Q: The target is a RidA family protein from Chloroflexota: MVRGAAGSRKRQTLPRGGEGDGDALINVAGQVPLDPNGNLVGENDITKQTQFVFEQISTILKAAGGSLSDVVKANIYVTDMSQYAKVAEVRNRYFAVNPPGTTFVEVSKLVKEGFMVEIEVQAAVQL

The starting antibody Fv is: VH: QVQLVQSGAEVKKPGASVKVSCKAFGYTSTHYDMHWVRQAPGQGLEWVGWIFQPDDIINYAQKFQGRVTMTRDTSISTAYMELSRLRSDDTAVYYCARGDTLEPEKEIWGQGTMVTVSS VL: DIQMTQSPSSVSASVGDRVTIACRASESIDFVVNWYQQRPGKAPQLLIYANSSLGSGVPSRFSGSGSGTDFTLTINSLQPEDFATYYCQQKGGGTYTFGGGTKLEIK

Predicted structure:
Amino acid sequence: MVRGAAGSRKRQTLPRGGEGDGDALINVAGQVPLDPNGNLVGENDITKQTQFVFEQISTILKAAGGSLSDVVKANIYVTDMSQYAKVAEVRNRYFAVNPPGTTFVEVSKLVKEGFMVEIEVQAAVQL
Amino acid sequence: QVQLVQSGAEVKKPGASVKVSCKAFGYTSTHYDMHWVRQAPGQGLEWVGWIFQPDDIINYAQKFQGRVTMTRDTSISTAYMELSRLRSDDTAVYYCARGDTLEPEKEIWGQGTMVTVSS
Amino acid sequence: DIQMTQSPSSVSASVGDRVTIACRASESIDFVVNWYQQRPGKAPQLLIYANSSLGSGVPSRFSGSGSGTDFTLTINSLQPEDFATYYCQQKGGGTYTFGGGTKLEIK
């Protein structure tokens, strides 16, 4: 079982490279399909859960001055690999620009019943 | 009831441009793909490109790069596809199609717009 | 762009038959394949999305499967309304290319 806390993240500063490359490394903790009221979004619907999770990640990255196109690595955890294509379809929309390296694994369960997907990412954001 | 309504048929000369509109009715979702697909007479389907809202992520088929522009005007729920430097082999029916990311099992197609390019 | 090679280009079959239509991608894709039905003079309609999921209102005699580069639409027990042209579409790359189509004709 792999689990990250919703909304939490760790920030690292990348070494400055050449001109204009002052990127910060942002670790976004695993996002799960909970709305701000703690309700499951997309019960029995992995596509809706996946979309919601990506929107949460996008919101977090935007607050840090980045976007989904800054993601360099994504880890995607599902409870049912037979639904991979549904998750991949959503991922391909959100990661169409500068697609990151992706790890995709099946886990026996996630922290709460009804969660079908969890996604954590690392982004390199120019501040 | 959700619906896509496209602009009417167009007849163009080679070298001109055409701009096809696709107006959405009955939608409340803010997250969707708008696809443009064409079909020459007697031929198969050919994907032209897509735009994903709200982030305006756009991709075009390589064949159309540099000649196609996809835009939208959200105030009137309308998407546009403009194809420039028209050739006779651009004669086709042009469809818009919309997939709501929250209802992926429901993909709605417009009625098609015939574009005829006559030399 | 990823190319989709669809076969056969046409098939004749009888009501009640089982028909299999194949698509091959020019490179491995992530199981993200749609299938469409198009009746003469009409816009295409979604049959299968995400490789194996039925579109809204699509009868269970339609099924999709496949992996990697090889994908299949199967129609069990053909009905009169199933005689149409069928297209696969890959959505595994950044572009969404179609196969060349398969015309299913009544024998």
């Amino acid at each position: 079982m792999v689990r990250g806390a919703a909304g939490s993240r760790k920030r690292q500063t990348l070494p400055r490279g050449g001109e204009g490359d002052g990127d910060a490394l942002i670790n976004v903790a695993g996002q799960v399909p909970l709305d701000p009221n703690g309700n499951l979004v997309g019960e029995n619907d992995i596509t809706k859960q996946t979309q919601f999770v990506f929107e949460q990640i996008s919101t977090i990255l935007k607050a840090a001055g980045g976007s989904l196109s800054d993601v360099v690595k994504a880890n995607i955890y599902v409870t049912d690999m037979s639904q991979y294509a549904k998750v991949a379809e959503v991922r391909n929309r959100y990661f169409a620009v500068n697609p990151p390296g992706t790890t995709f694994v099946e886990v026996s369960k996630l922290v709460k019943e009804g969660f079908m997907v969890e996604i954590e990412v690392q982004a390199a954001v120019q501040l | 009831q959700v619906q896509l309504v496209q602009s009417g048929a167009e007849v163009k000369k080679p070298g001109a441009s055409v701009k096809v509109s696709c107006k959405a009715f009955g939608y409340t979702s803010t997250h969707y793909d708008m696809h443009w697909v064409r079909q020459a007479p007697g031929q198969g389907l050919e994907w032209v490109g897509w735009i994903f809202q709200p982030d305006d992520i756009i991709n075009y088929a390589q064949k159309f790069q540099g000649r196609v522009t996809m835009t939208r005007d959200t105030s009137i729920s309308t998407a546009y596809m403009e194809l420039s430097r028209l050739r006779s082999d651009d004669t086709a029916v042009y469809y818009c199609a919309r997939g709501d990311t929250l209802e992926p099992e429901k993909e709605i197609w417009g009625q098609g717009t015939m574009v005829t390019v006559s030399s | 762009d990823i190319q989709m090679t669809q076969s056969p280009s046409s098939v004749s079959a009888s009501v009640g038959d089982r028909v299999t239509i194949a698509c091959r991608a020019s490179e491995s894709i992530d199981f993200v394949v749609n299938w469409y039905q198009q009746r003469p003079g009409k816009a295409p309609q979604l049959l299968i999305y995400a490789n194996s999921s039925l579109g809204s209102g699509v009868p269970s005699r339609f099924s999709g499967s496949g992996s990697g580069t090889d994908f299949t639409l199967t129609i069990n027990s053909l009905q009169p309304e199933d005689f149409a042209t069928y297209y696969c579409q890959q959505k595994g790359g950044g572009t969404y290319t179609f196969g060349g189509g398969t015309k299913l004709e009544i024998k």

Every structure and binding outcome here is computed, and none is measured.

With each chain numbered sequentially, would VH F52->E be a step backward for this binder?

A: Yes, predicted binding worsens. The CDR-H2 phenylalanine rests against target R93 and Y94, whereas the glutamate variant cannot be placed reliably. Losing the ring's packing is a plausible cause. The start remains the working design.

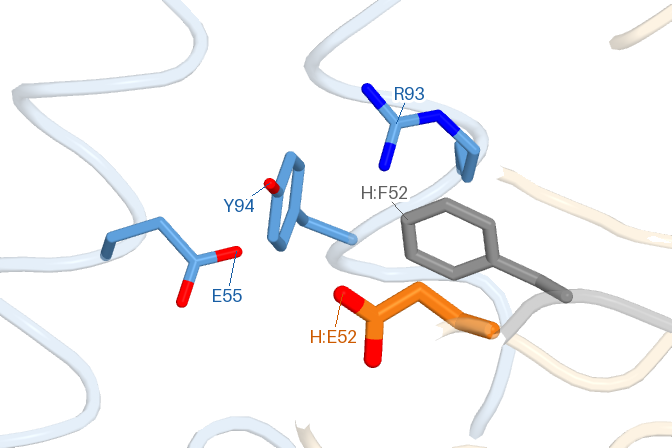
VH F52->E beside target E55, R93 and Y94, with the old side chain gray, the new one orange and target residues blue. These views use one predicted model apiece and draw its polar contacts as dashes; the text follows the consensus of the predictions, so the two can differ.

Q: Does VL G93->Y bring about stronger binding than the working design has?

A: Yes, stronger binding is predicted. Glycine at this CDR-L3 position makes no lasting contact. Tyrosine hydrogen-bonds to target R91 and lies against R91, N92, F95 and P99. Other contacts shift too, but covering this unused surface probably explains the gain. The swap joins the working design.

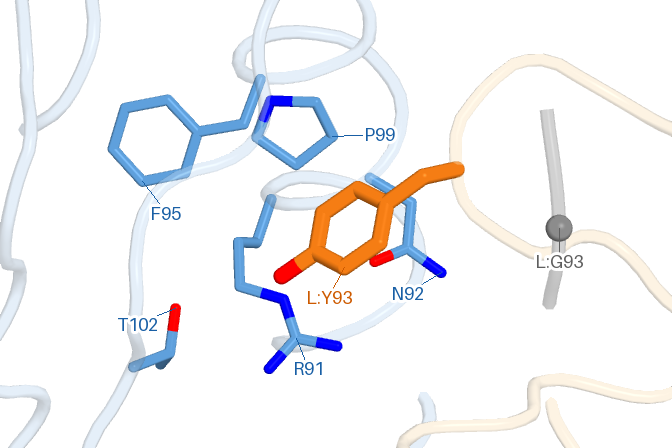
VL G93->Y with target R91, N92, F95, P99 and T102.

Q: Give me a call on VL Y93->D: keep, cut, or indifferent?

A: Cut; modelled binding worsens. Aspartate retains none of the tyrosine's contacts, even with the positive target R91 nearby. It seems too short and polar to cover this patch, so tyrosine stays.

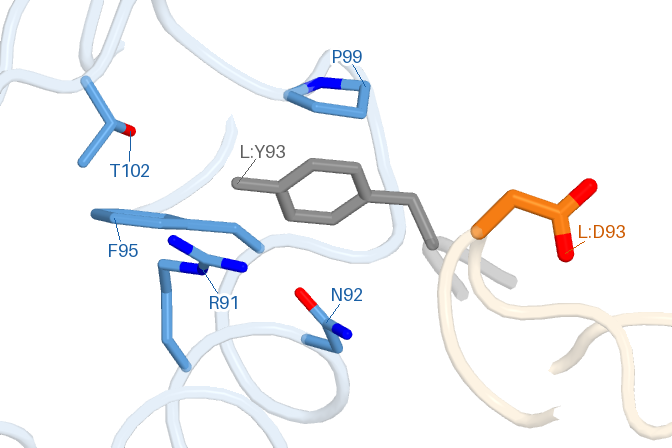
VL Y93->D with target R91, N92, F95, P99 and T102.

Q: Evaluate the effect of VH H31->W on affinity for the target.

A: There is no discernible effect on predicted affinity. The CDR-H1 histidine touches target Q51 and hydrogen-bonds to E55, while tryptophan leans on both without that bond. VH D33 also goes from a salt bridge to simple contact with target R93. Gains and losses may cancel, and the working design keeps histidine.

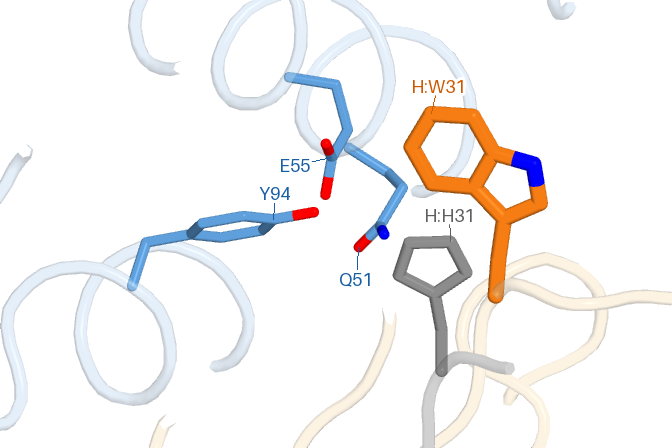
VH H31->W near target Q51, E55 and Y94.

Q: Would VL V32->Y hurt how this binder sticks to the target?

A: Yes, it's predicted to hurt badly. The CDR-L1 valine fits against A88 and E89 on a target helix. Tyrosine still meets A88 and adds a hydrogen bond to target R91, but it loses E89, and the salt bridge from VL K91 to target E89 breaks. The ring is probably too bulky here, and valine stays.

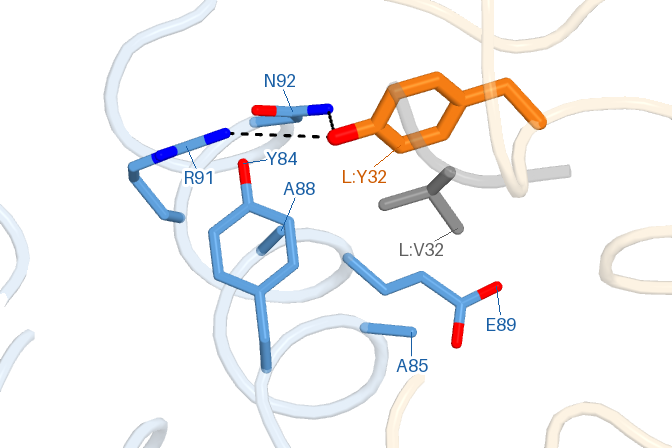
VL V32->Y among target Y84, A85, A88, E89, R91 and N92.

Q: Could VH I57->L give the binder a tighter hold?

A: No, the computed hold stays similar. This CDR-H2 isoleucine only grazes target R93, A96 and V97, and leucine grazes R93 alone. VH H31 loses its hydrogen bond to target E55 at no apparent cost. A conservative swap at the rim seems to matter little, and it is not carried forward.

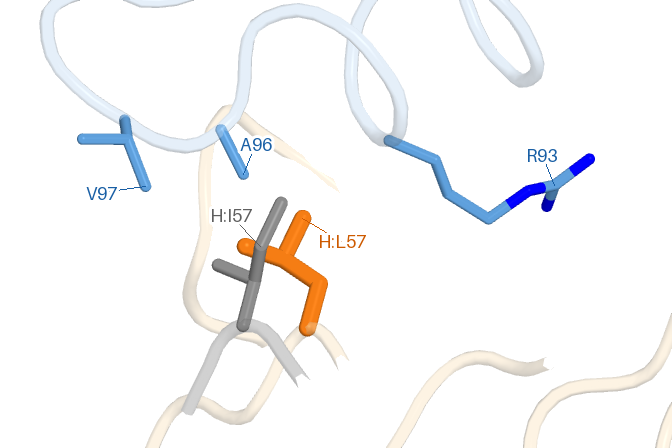
VH I57->L near target R93, A96 and V97.

Q: Would VH T101->I be a step backward?

A: No, it is a predicted step forward. In CDR-H3, threonine hydrogen-bonds to target Q51 and touches R93. Isoleucine gives up the bond but nestles among Q51, V90, R93 and Y94, spanning two target helices. The extra nonpolar burial likely outweighs the lost bond. The working design takes the isoleucine.

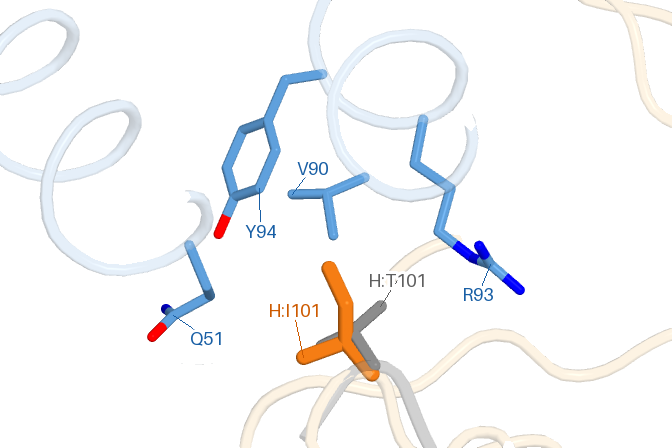
VH T101->I among target Q51, V90, R93 and Y94.

Q: Does VH L102->H bring about stronger binding?

A: No, modelled binding weakens sharply. This CDR-H3 leucine lies along target K48 and Q51. Histidine touches and hydrogen-bonds to Q51 but leaves K48. VH I101 also loses target V90, and VH D33 and F52 stop packing against target R93. The rigid, polar ring may unsettle the surrounding fit, so leucine stays.

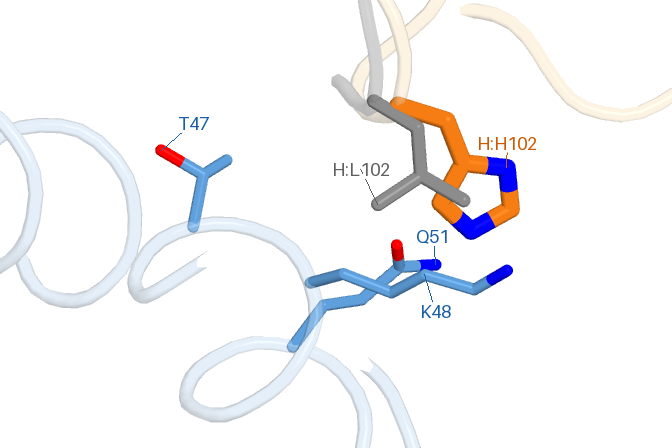
VH L102->H beside target T47, K48 and Q51.

Q: What is the call on VH L102->D: keep, cut, or indifferent?

A: Cut; binding is expected to worsen. Aspartate still touches target K48, but forms no salt bridge with it and loses Q51. A short, charged side chain apparently cannot replace leucine's hydrocarbon surface.

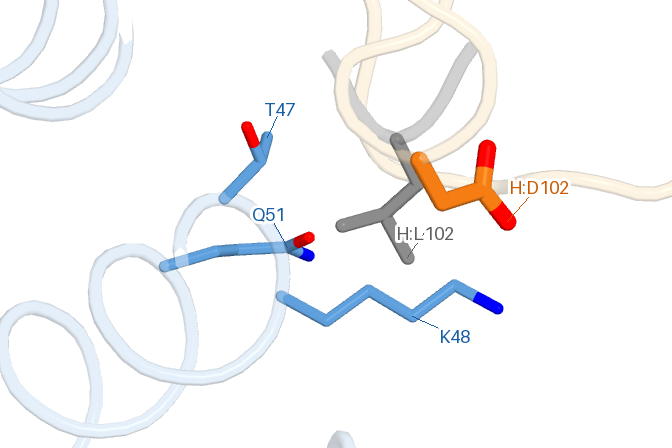
VH L102->D beside target T47, K48 and Q51.

Q: Evaluate the effect of VL D30->G on affinity.

A: Predicted affinity decreases. The CDR-L1 aspartate makes a hydrogen bond to target Y84 and a salt bridge to target R91. Glycine loses both and only brushes target D35, V41 and F52, outside the main site. VH W50 also loses target A96, which VH F52 picks up. The missing polar links are the likeliest cause, and aspartate is retained.

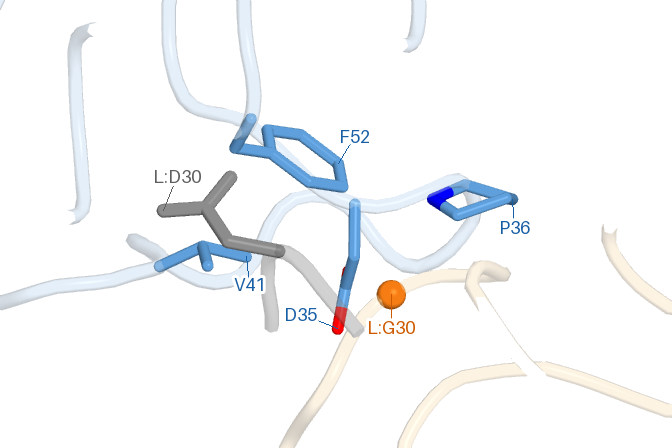
VL D30->G with target D35, P36, V41 and F52, the old binder laid onto the new pose.

Q: Would VH L102->K hurt how the binder sticks?

A: No, the prediction shows no real effect. Like leucine, lysine lies against both target K48 and Q51, although VH F52 loses contact with target R93. Its long hydrocarbon stem can presumably stand in for leucine despite the positive charge nearby, which suggests that shape matters more than charge here. The working design keeps leucine.

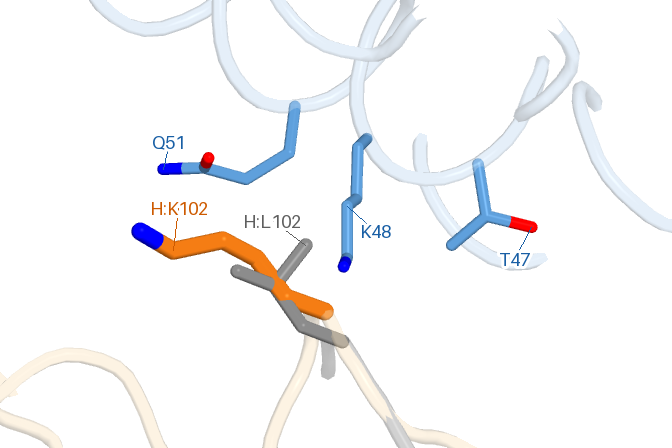
VH L102->K beside target T47, K48 and Q51.

Q: Could VL A50->M give the binder a tighter hold?

A: No, a looser hold is predicted. The CDR-L2 alanine sits against target A85 and K86, while methionine meets K86 and E89. Across the interface, VH I101 loses target Y94 and VH L102 loses target Q51, though VH H31 and I57 gain contacts with those residues. The longer side chain may nudge the binder out of its fit, so alanine stays.

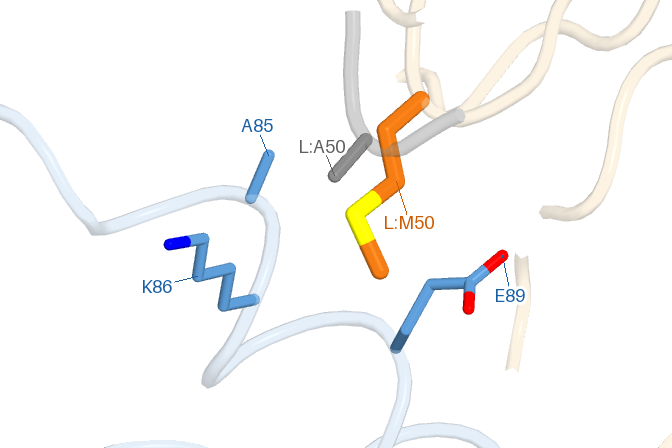
VL A50->M against target A85, K86 and E89.

Q: Would VL Y93->W be a step backward?

A: Yes, computed binding worsens. Tryptophan covers the same target residues, R91, N92, F95 and P99, but lacks tyrosine's hydrogen bond to R91. That bond therefore seems to add something that aromatic bulk alone does not. Tyrosine remains.

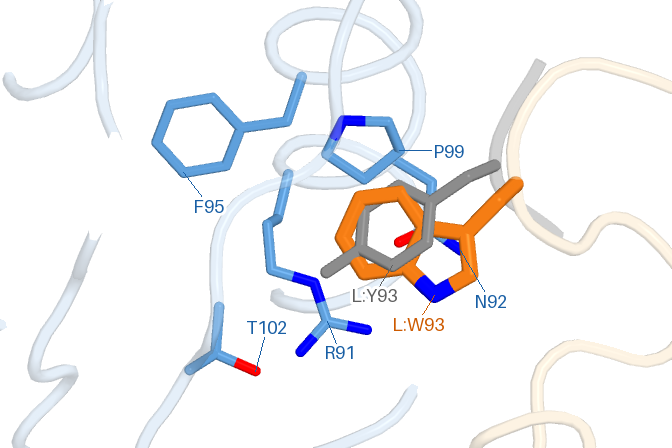
VL Y93->W with target R91, N92, F95, P99 and T102.

Q: Does VH D55->L bring about stronger binding than the working design has?

A: Yes, much stronger binding is predicted. This CDR-H2 aspartate forms a salt bridge with target K62 in the starting design, but hardly reaches it in the working design. Leucine settles against target L68 and Y94, and neighbouring VH P54 now meets Y94 too. Covering this hydrophobic patch appears to more than repay the loss of the contacts between VH H31 and target E55. The swap is kept.

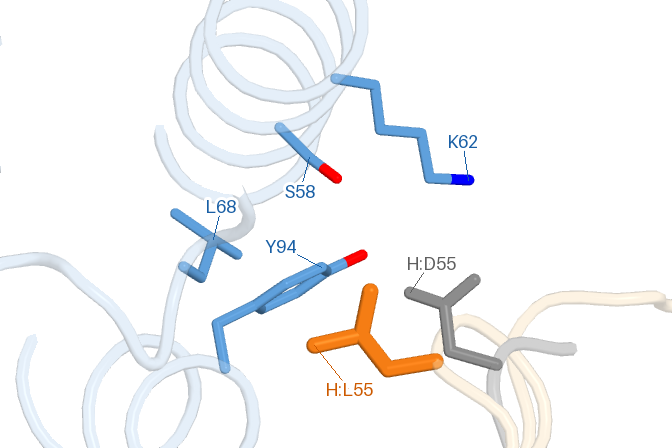
VH D55->L with target S58, K62, L68 and Y94.

Q: Which design ranks best overall?

A: The one carrying VH D55->L/VH T101->I/VL G93->Y. It is predicted to bind far better than the start, and its interface is modelled with confidence.

Its sequence is: VH: QVQLVQSGAEVKKPGASVKVSCKAFGYTSTHYDMHWVRQAPGQGLEWVGWIFQPLDIINYAQKFQGRVTMTRDTSISTAYMELSRLRSDDTAVYYCARGDILEPEKEIWGQGTMVTVSS VL: DIQMTQSPSSVSASVGDRVTIACRASESIDFVVNWYQQRPGKAPQLLIYANSSLGSGVPSRFSGSGSGTDFTLTINSLQPEDFATYYCQQKGYGTYTFGGGTKLEIK

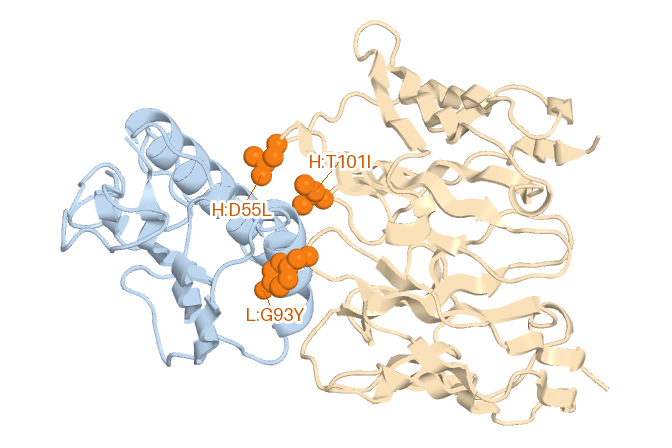
The whole final complex, with the target pale blue, the binder pale orange and the side chains that differ from the start as orange spheres.

Q: What does this target want from a binder?

A: The predictions favor nonpolar side chains against the target's helices: leucine at VH 55 for L68 and Y94, isoleucine at VH 101 for Q51, V90 and R93, and phenylalanine at VH 52 for R93 and Y94. VH 102 does best with an aliphatic stretch that reaches both target K48 and Q51, as leucine and lysine do. At VL 93 they favor tyrosine, which both covers target F95 and P99 and hydrogen-bonds to R91.

Salt bridges from VH D33 to target R93 and from VL K91 to target E89 accompany this packing, as does VH W50 against target R93 and A96, though none of these positions is varied. Aspartate is preferred to glycine at VL 30, even though it makes no clear contact in the final model.

The predictions argue against bulk at VL 32 and VL 50, where small residues sit close to a target helix, against acids at VH 52, VH 102 and VL 93, and against histidine at VH 102. VH 31 and VH 57 seem tolerant of the swaps tried. Overall, they favor a new hydrogen bond when it comes with good packing, and not when it displaces existing contacts.